Scientist: The target is a DUF3572 domain-containing protein from Alphaproteobacteria: MTPDTAQTIALQSAGFIFQEDDIRDRFMALSGVDVDDIRARIADPAFLASILEFLVNFEPDLMACAETLGEKPETLVAAWRTLGGGNGQDW

The starting minibinder is: PSFEELLKKAKNAVKEGYEILEKIKKYAKFPGKEVTLKMLEKFLKKVEKEIEEAKKAKDKKKAIRIAISKAELFVILYGIILKSSAN

Computed backbone of the complex, before any changes:
């Protein structure tokens, strides 16, 4: 998966999150970001990875997002990995 | 800012959202474009409905600020998608 494709999937996933009032509020509460923070960071691969990580950590939202995008859940996980998700394996 | 200033800001943000929608339809090429367009249109219609509901709310400024936030997030997100896919 290319970084450009992963970025597109992450941005589409953010669209899913932001459209759903309950999911959006949960994401913003967990991340501590507001609209201005999102404006500043949305192009940052690390921030995009955190959007996908939010979904990866909660399977019902991951499944719903994948269905909405017409993607397999595995594709969203692959996008997360491509953007550097789970990089805490560095020793 | 007055409710009328906030209402104008909300309507302007929705207008920008529809402009982005049209540019995506016309110029953008990316996987899942059709799904993205359906999500965009549904979202903008929802925000327009919320703007109308805010006029009738007990706390009109609170209600309209929520609609502004949603519209601004839309413009930010899909503006970036448009820029990255319009080459």
């Amino acid at each position: 998966m290319t970084p450009d494709t992963a970025q597109t999937i992450a941005l589409q996933s953010a669209g899913f999150i932001f459209q759903e009032d309950d999911i959006r509020d949960r994401f913003m509460a967990l991340s501590g970001v507001d609209v201005d923070d999102i404006r500043a960071r949305i192009a940052d691969p690390a921030f995009l990875a955190s959007i996908l990580e939010f979904l990866v950590n909660f399977e019902p939202d991951l499944m719903a997002c994948a269905e909405t995008l017409g993607e397999k859940p595995e594709t969203l996980v692959a996008a997360w990995r491509t953007l550097g998700g789970g990089n805490g394996q560095d020793w | 800012p007055s409710f009328e200033e906030l209402l104008k800001k909300a309507k302007n943000a929705v207008k920008e959202g529809y402009e982005i929608l049209e540019k995506i339809k016309k110029y953008a090429k990316f996987p899942g474009k059709e799904v993205t367009l359906k999500m965009l249109e549904k979202f903008l219609k929802k925000v327009e409905k919320e703007i109308e509901e805010a006029k009738k709310a007990k706390d009109k400024k609170k209600a309209i600020r929520i609609a502004i936030s949603k519209a601004e997030l839309f413009v930010i997100l899909y503006g970036i998608i448009l820029k990255s896919s319009a080459n």

Colleague: All structures here are computer models, and the effects on binding are predicted from them, not measured.

Scientist: The first step is K70R, on the binder's third helix. The lysine forms a salt bridge with target D21 and lies against the like-charged R24. What does arginine do?

Colleague: Predicted affinity falls. The variant has no reliable placement on the target, so its contacts are unknown. Since the charge is retained, arginine's bulkier tip may be awkward beside R24.

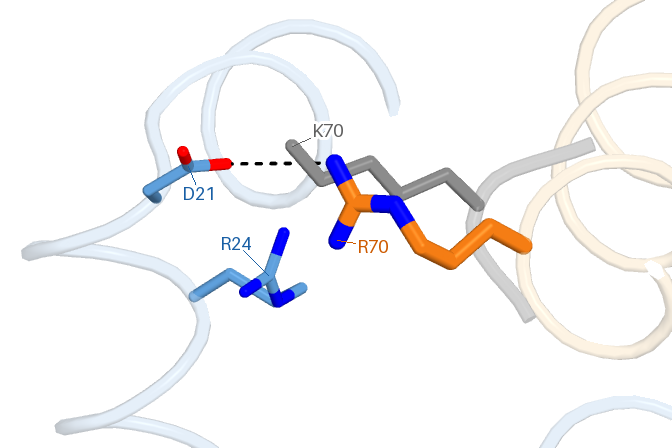
K70R beside target D21 and R24, with the old side chain gray, the new one orange and target residues blue. Throughout, dashed lines are the polar contacts of just the one model drawn; a bond that most other predictions lack is treated as absent in the text.

Scientist: What about K70R together with E50M and L73R? Binder E50 sits near the target's similarly negative D21, and L73 rests on target F18, V35 and I38.

Colleague: That is predicted to bind far worse than the start, with no dependable binding geometry. A charge in that nonpolar patch could be costly, though L73R's share cannot be separated out.

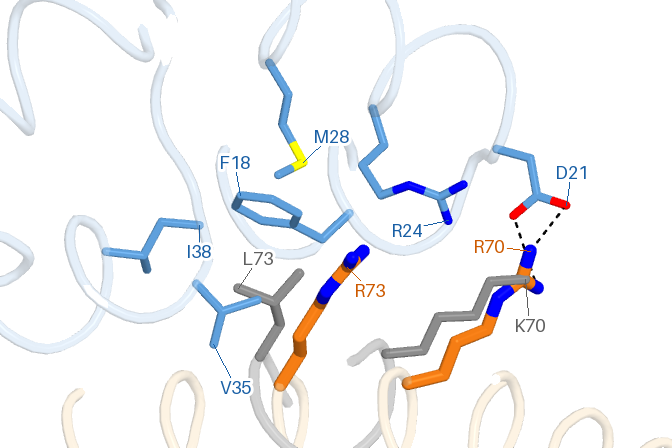
L73R and K70R with target F18, D21, R24, V35 and I38.

Scientist: Binder I76 leans against target R39. How does I76W fare?

Colleague: It underperforms in silico. Where the variant sits is uncertain, but the indole ring may need more room than this site offers.

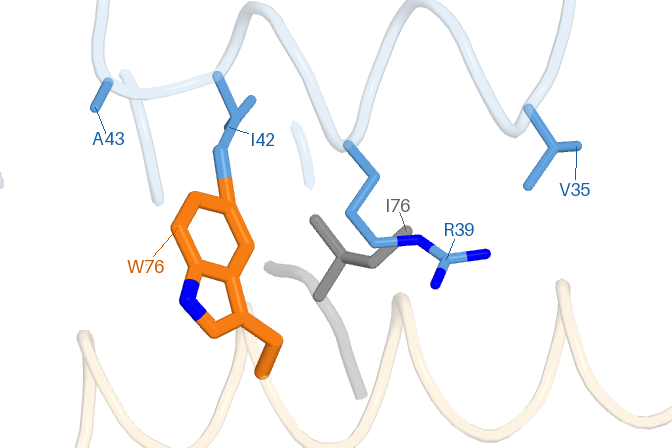
I76W with target V35, R39, I42 and A43.

Scientist: On the binder's second helix, F43 contacts target Q19. What happens with F43L?

Colleague: The substitution is predicted to impair binding, and no trustworthy complex emerges. Perhaps leucine cannot replace the broad, flat surface that the ring offers Q19.

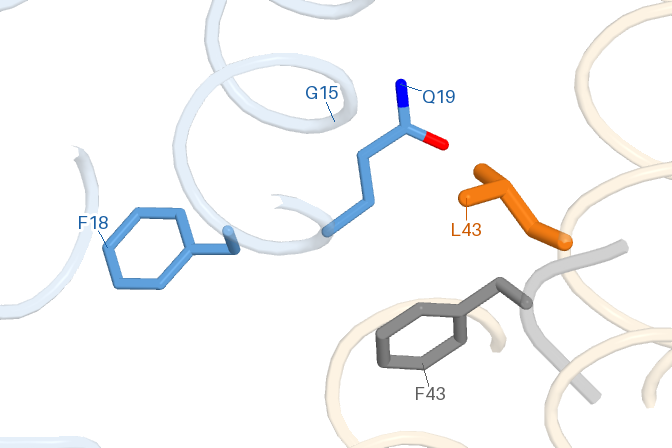
F43L with target G15, F18 and Q19.

Scientist: And T36P, where the binder's threonine hydrogen-bonds to target Q12?

Colleague: It is predicted to bind worse. The new contacts are unresolved, but proline has no hydrogen-bonding side chain and can distort a helix, either of which might matter.

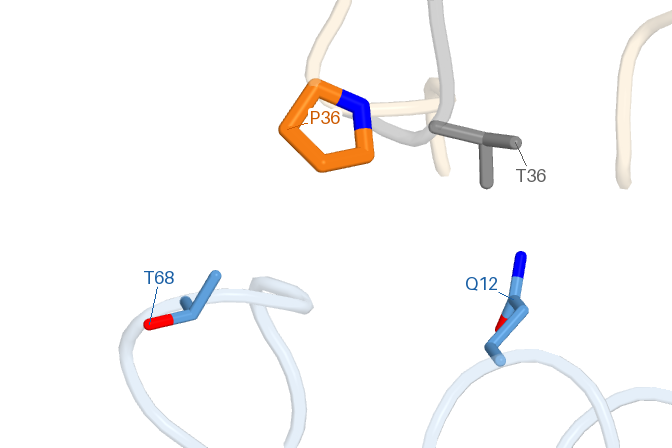
T36P with target Q12 and T68.

Scientist: The next step combines V35A, T36F and L77K. Binder V35 grazes target T68 and L69, T36 bonds to Q12, and L77 sits against target L11, A14 and I42.

Colleague: Predicted affinity falls sharply, and the binder's position is unclear. Burying a lysine among nonpolar residues and removing the threonine's hydroxyl are both plausible causes, but neither is isolated here.

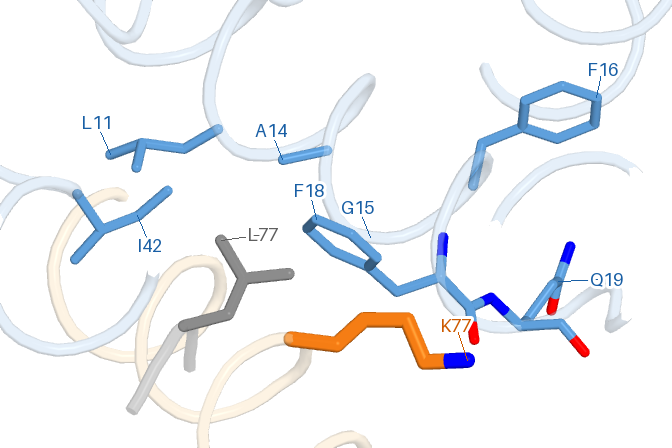
L77K with target L11, A14, F18 and I42.

Scientist: Binder L40 makes only glancing contact with target Q19. What does L40K do?

Colleague: It underperforms the start by a wide margin in silico and gives no convincing complex. So light a contact doesn't explain that. The leucine might instead support the packing of the binder's own helices.

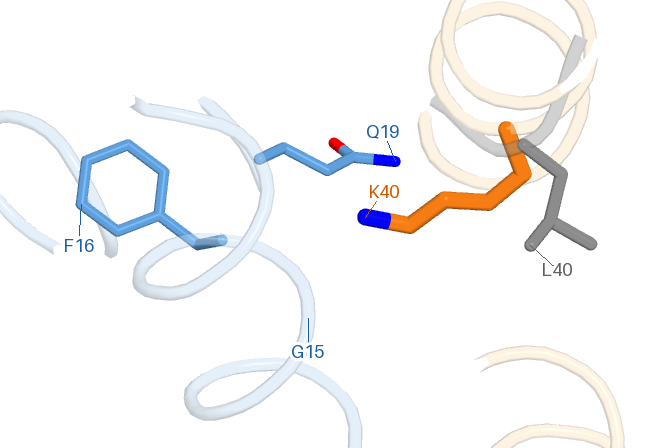
L40K with target G15, F16 and Q19.

Scientist: How about M39S, E72G and I81L together? Binder M39 lies against target F16, Q19 and T68, with a backbone hydrogen bond to Q19. E72 brushes target V35 and R39, and I81 touches target L11.

Colleague: The combination is predicted to bind worse, and its geometry is doubtful. Serine would cover less surface than methionine, glycine may loosen the helix, and leucine differs from isoleucine in shape. Any of these could contribute.

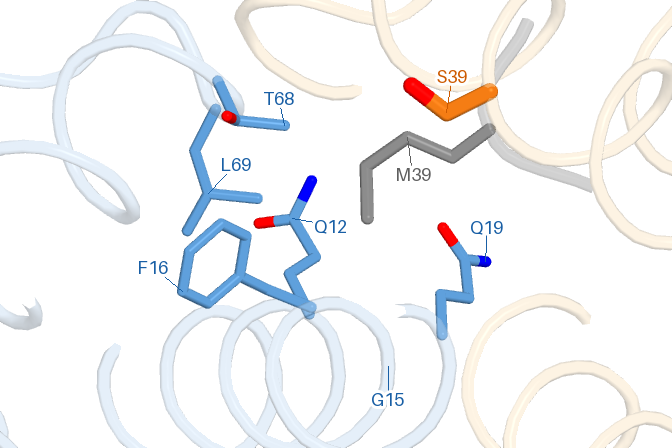
M39S with target G15, F16, Q19, T68 and L69.

Scientist: F30, in a binder loop, rests on target T8. What comes of F30N?

Colleague: Predicted affinity falls, so the start remains the running best. There is no secure model of the new contacts, but a small polar amide probably covers T8 less well than a ring.

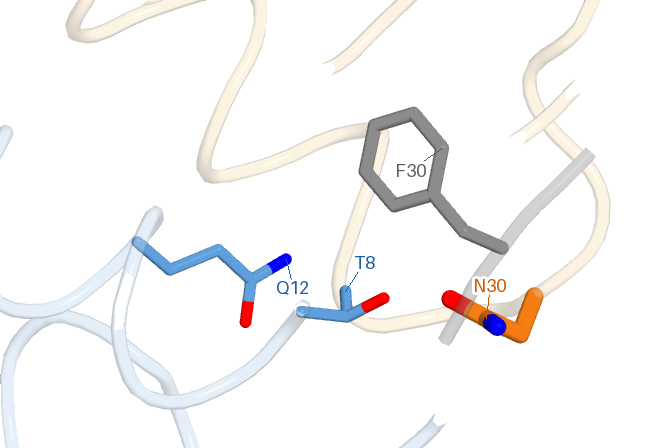
F30N, overlaid on the starting design's pose, with target T8 and Q12.

Scientist: Back at binder K70, with its salt bridge to target D21 and its contact with R24, what does K70H do?

Colleague: Predicted binding is about the same, and the running best stays as it is. Histidine loses the salt bridge and only skims R24. Elsewhere, binder E72 gains a salt bridge with target R39, while binder K46 comes near the like-charged R24. Gains and losses may cancel. Taken with K70R, this suggests that positive charge alone is not what the position needs.

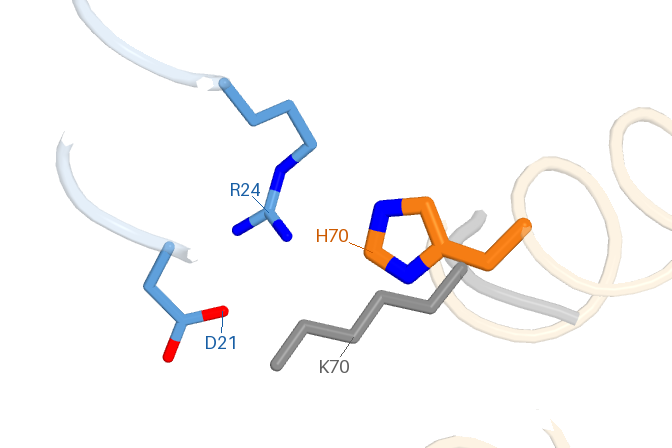
K70H with target D21 and R24.

Scientist: What about L77V, at the binder leucine that meets target L11, A14 and I42?

Colleague: Predicted affinity rises greatly, and this becomes the running best. V77 settles against target F18. Along the same helix, binder E72 gains a salt bridge with target R39, I76 reaches target I42, and I81 reaches target Q12. A shorter side chain that is still nonpolar seems to let the whole helix seat better.

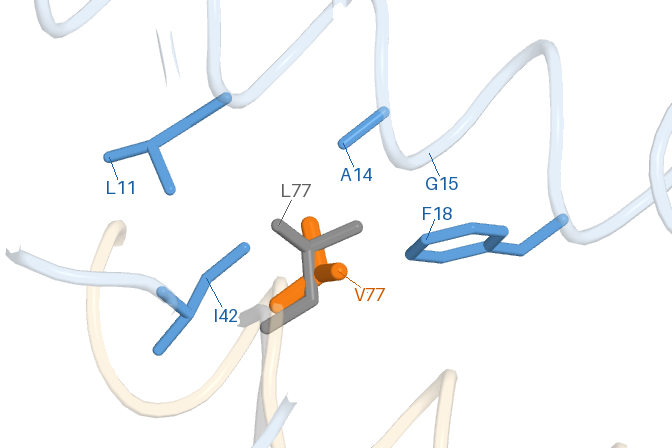
L77V with target L11, A14, G15, F18 and I42.

Scientist: With V77 kept, the next step adds S69M, Y78S and I81S. Binder S69 lightly touches target V35, Y78 covers target G15 and hydrogen-bonds to Q19, and I81 contacts target L11 and Q12.

Colleague: These are predicted to impair binding severely, leaving no credible bound arrangement. Shrinking the tyrosine and isoleucine to serine probably strips away useful surface, although the methionine may also play a part.

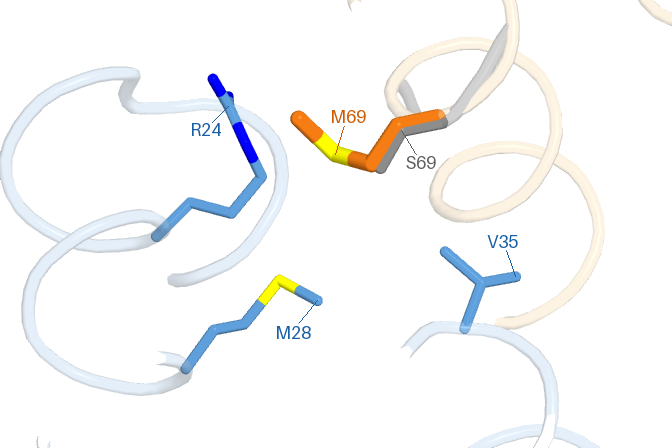
S69M, superimposed on the earlier design's pose, with target R24, M28 and V35.

Scientist: And K70H with I80Q and S84L? Binder K70 still pairs with target D21 beside R24, I80 lies on target L11 and I42, and S84 has no consistent partner.

Colleague: This variant outperforms the running best in silico, and all three substitutions are carried forward. H70 rests against R24 and hydrogen-bonds to it. Q80 keeps L11 and I42 and adds target A43, while L84 just reaches target Q7, T8 and L11. Binder F30, V35 and T36 engage target T8, L69 and Q12 respectively, though binder Y78 loses its hydrogen bond to Q19. Less repulsion at R24 and wider coverage may both help, but no one substitution can take the credit.

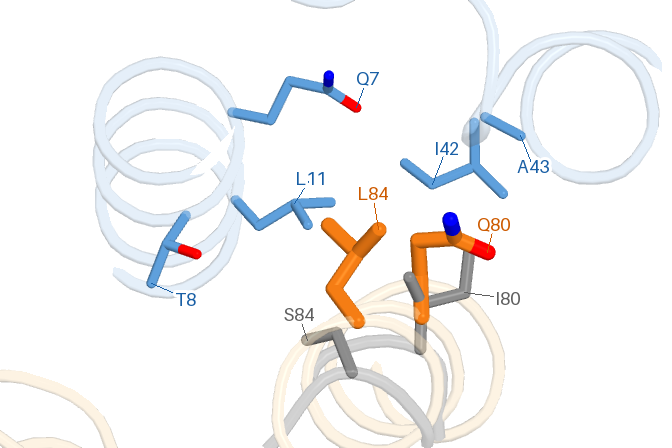
I80Q and S84L with target Q7, T8, L11, I42 and A43.

Scientist: Next come L73E, I76V and V77S. Binder L73 now touches target F18, R24, V35 and I38; I76 meets target I38, R39 and I42; and V77 meets target L11, A14 and F18.

Colleague: That variant is predicted to bind far worse. E73 forms a salt bridge with R24 and touches target M28, but loses I38. V76 keeps the same partners, and S77 makes only faint contact. R24 also trades its hydrogen bond with binder H70 for one with S69. The likely lesson is that the new polar pairings cannot make up for a charge beside F18 and thinner nonpolar packing, though the effects are entangled.

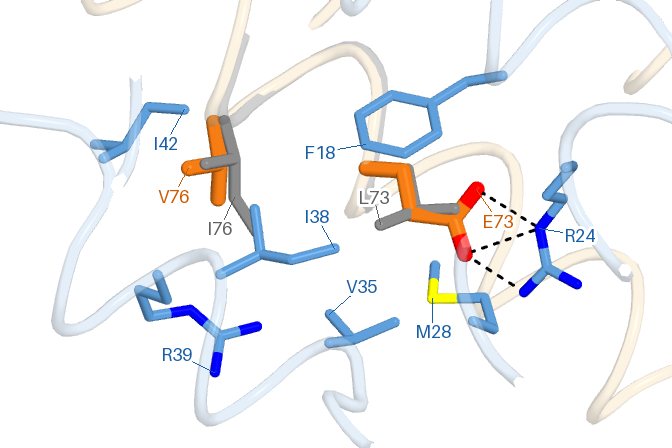
L73E and I76V with target F18, R24, M28, V35, I38, R39 and I42.

Scientist: Binder T36 hydrogen-bonds to target Q12 in the running best. How does T36N compare?

Colleague: It performs about equally in silico, so threonine stays. Asparagine keeps the hydrogen bond and also lies against Q12. Other contacts shuffle, with target F18 gaining binder F43 and losing F74, for example. Set beside the proline result, this suggests that a small side chain able to bond with Q12 suits the site.

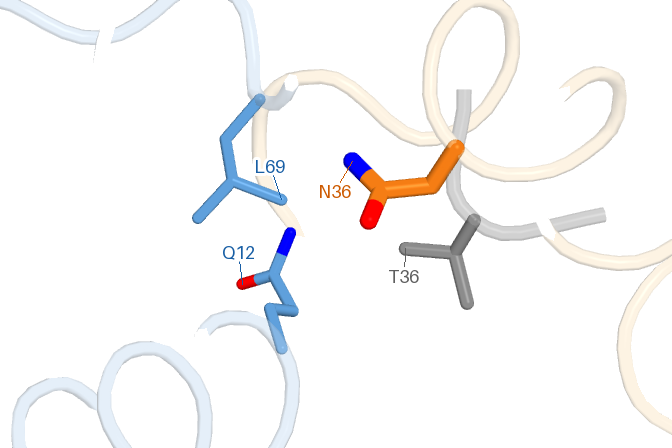
T36N with target Q12 and L69.

Scientist: What does Q80R do, where the binder's glutamine lies across target L11, I42 and A43?

Colleague: Predicted affinity is essentially unchanged, and glutamine is kept. Arginine touches the same residues, so the nonpolar stem of either side chain may matter more than its tip.

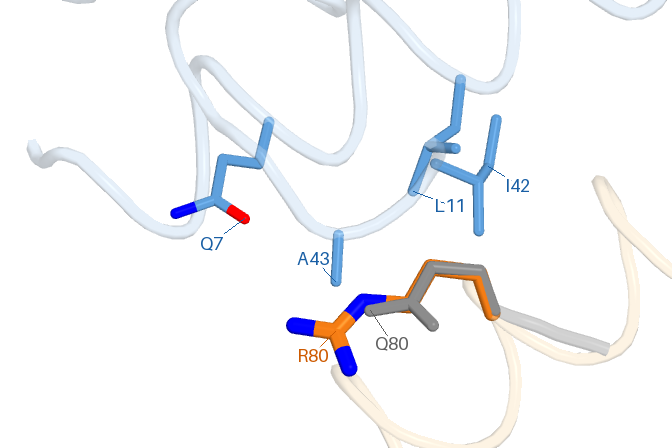
Q80R with target Q7, L11, I42 and A43.

Scientist: Binder S85 makes no lasting contact with the target. What about S85N?

Colleague: It is predicted to improve binding and joins the running best. N85 hydrogen-bonds to target T8, probably because its amide reaches farther than serine's hydroxyl.

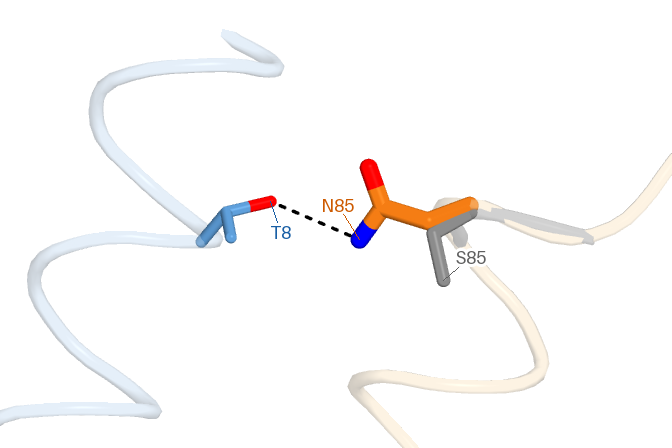
S85N with target T8.

Scientist: Which design comes out best overall?

Colleague: The one carrying K70H, L77V, I80Q, S84L and S85N, which is predicted to bind far better than the start: PSFEELLKKAKNAVKEGYEILEKIKKYAKFPGKEVTLKMLEKFLKKVEKEIEEAKKAKDKKKAIRIAISHAELFVIVYGQILKLNAN

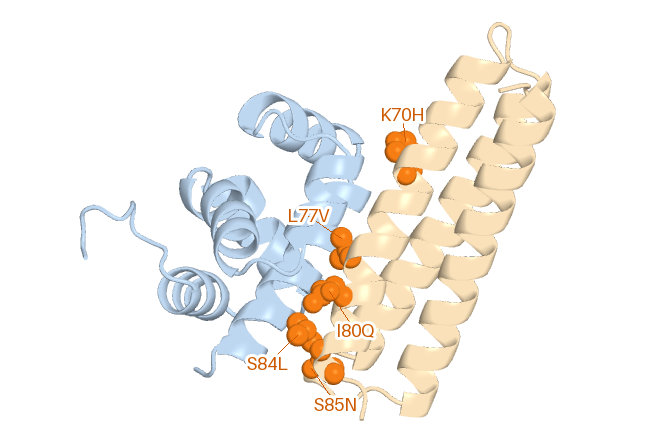
The final complex, with the target pale blue, the binder pale orange and side chains that differ from the start as orange spheres.

Scientist: So what does this target want from a binder?

Colleague: The predictions favor a closely fitted nonpolar face on the binder's third helix, where L73, I76, V77 and I81 cover target L11, A14, F18, V35, I38 and I42, and F74 and Y78 lie over G15. Size appears to matter, since valine is preferred to leucine at 77, and isoleucine to tryptophan at 76. In the binder's loop and second helix, they favor keeping the rings at 30 and 43, leucine at 40, and a small hydrogen-bonding residue at 36 for target Q12. Binder M39 also makes broad contact, though its contribution is never isolated.

Around that core, they favor asparagine at binder position 85 to reach target T8, and accept lysine or histidine at 70, glutamine or arginine at 80, and leucine at 84. Binder K46 and E72 supply modelled salt bridges to target D21 and R39. The predictions argue against arginine at binder position 70, proline at 36 and lysine at 40. On the less direct evidence of combined substitutions, they also disfavor charged or small polar residues at 73, 77, 78 and 81, even where a new salt bridge is on offer.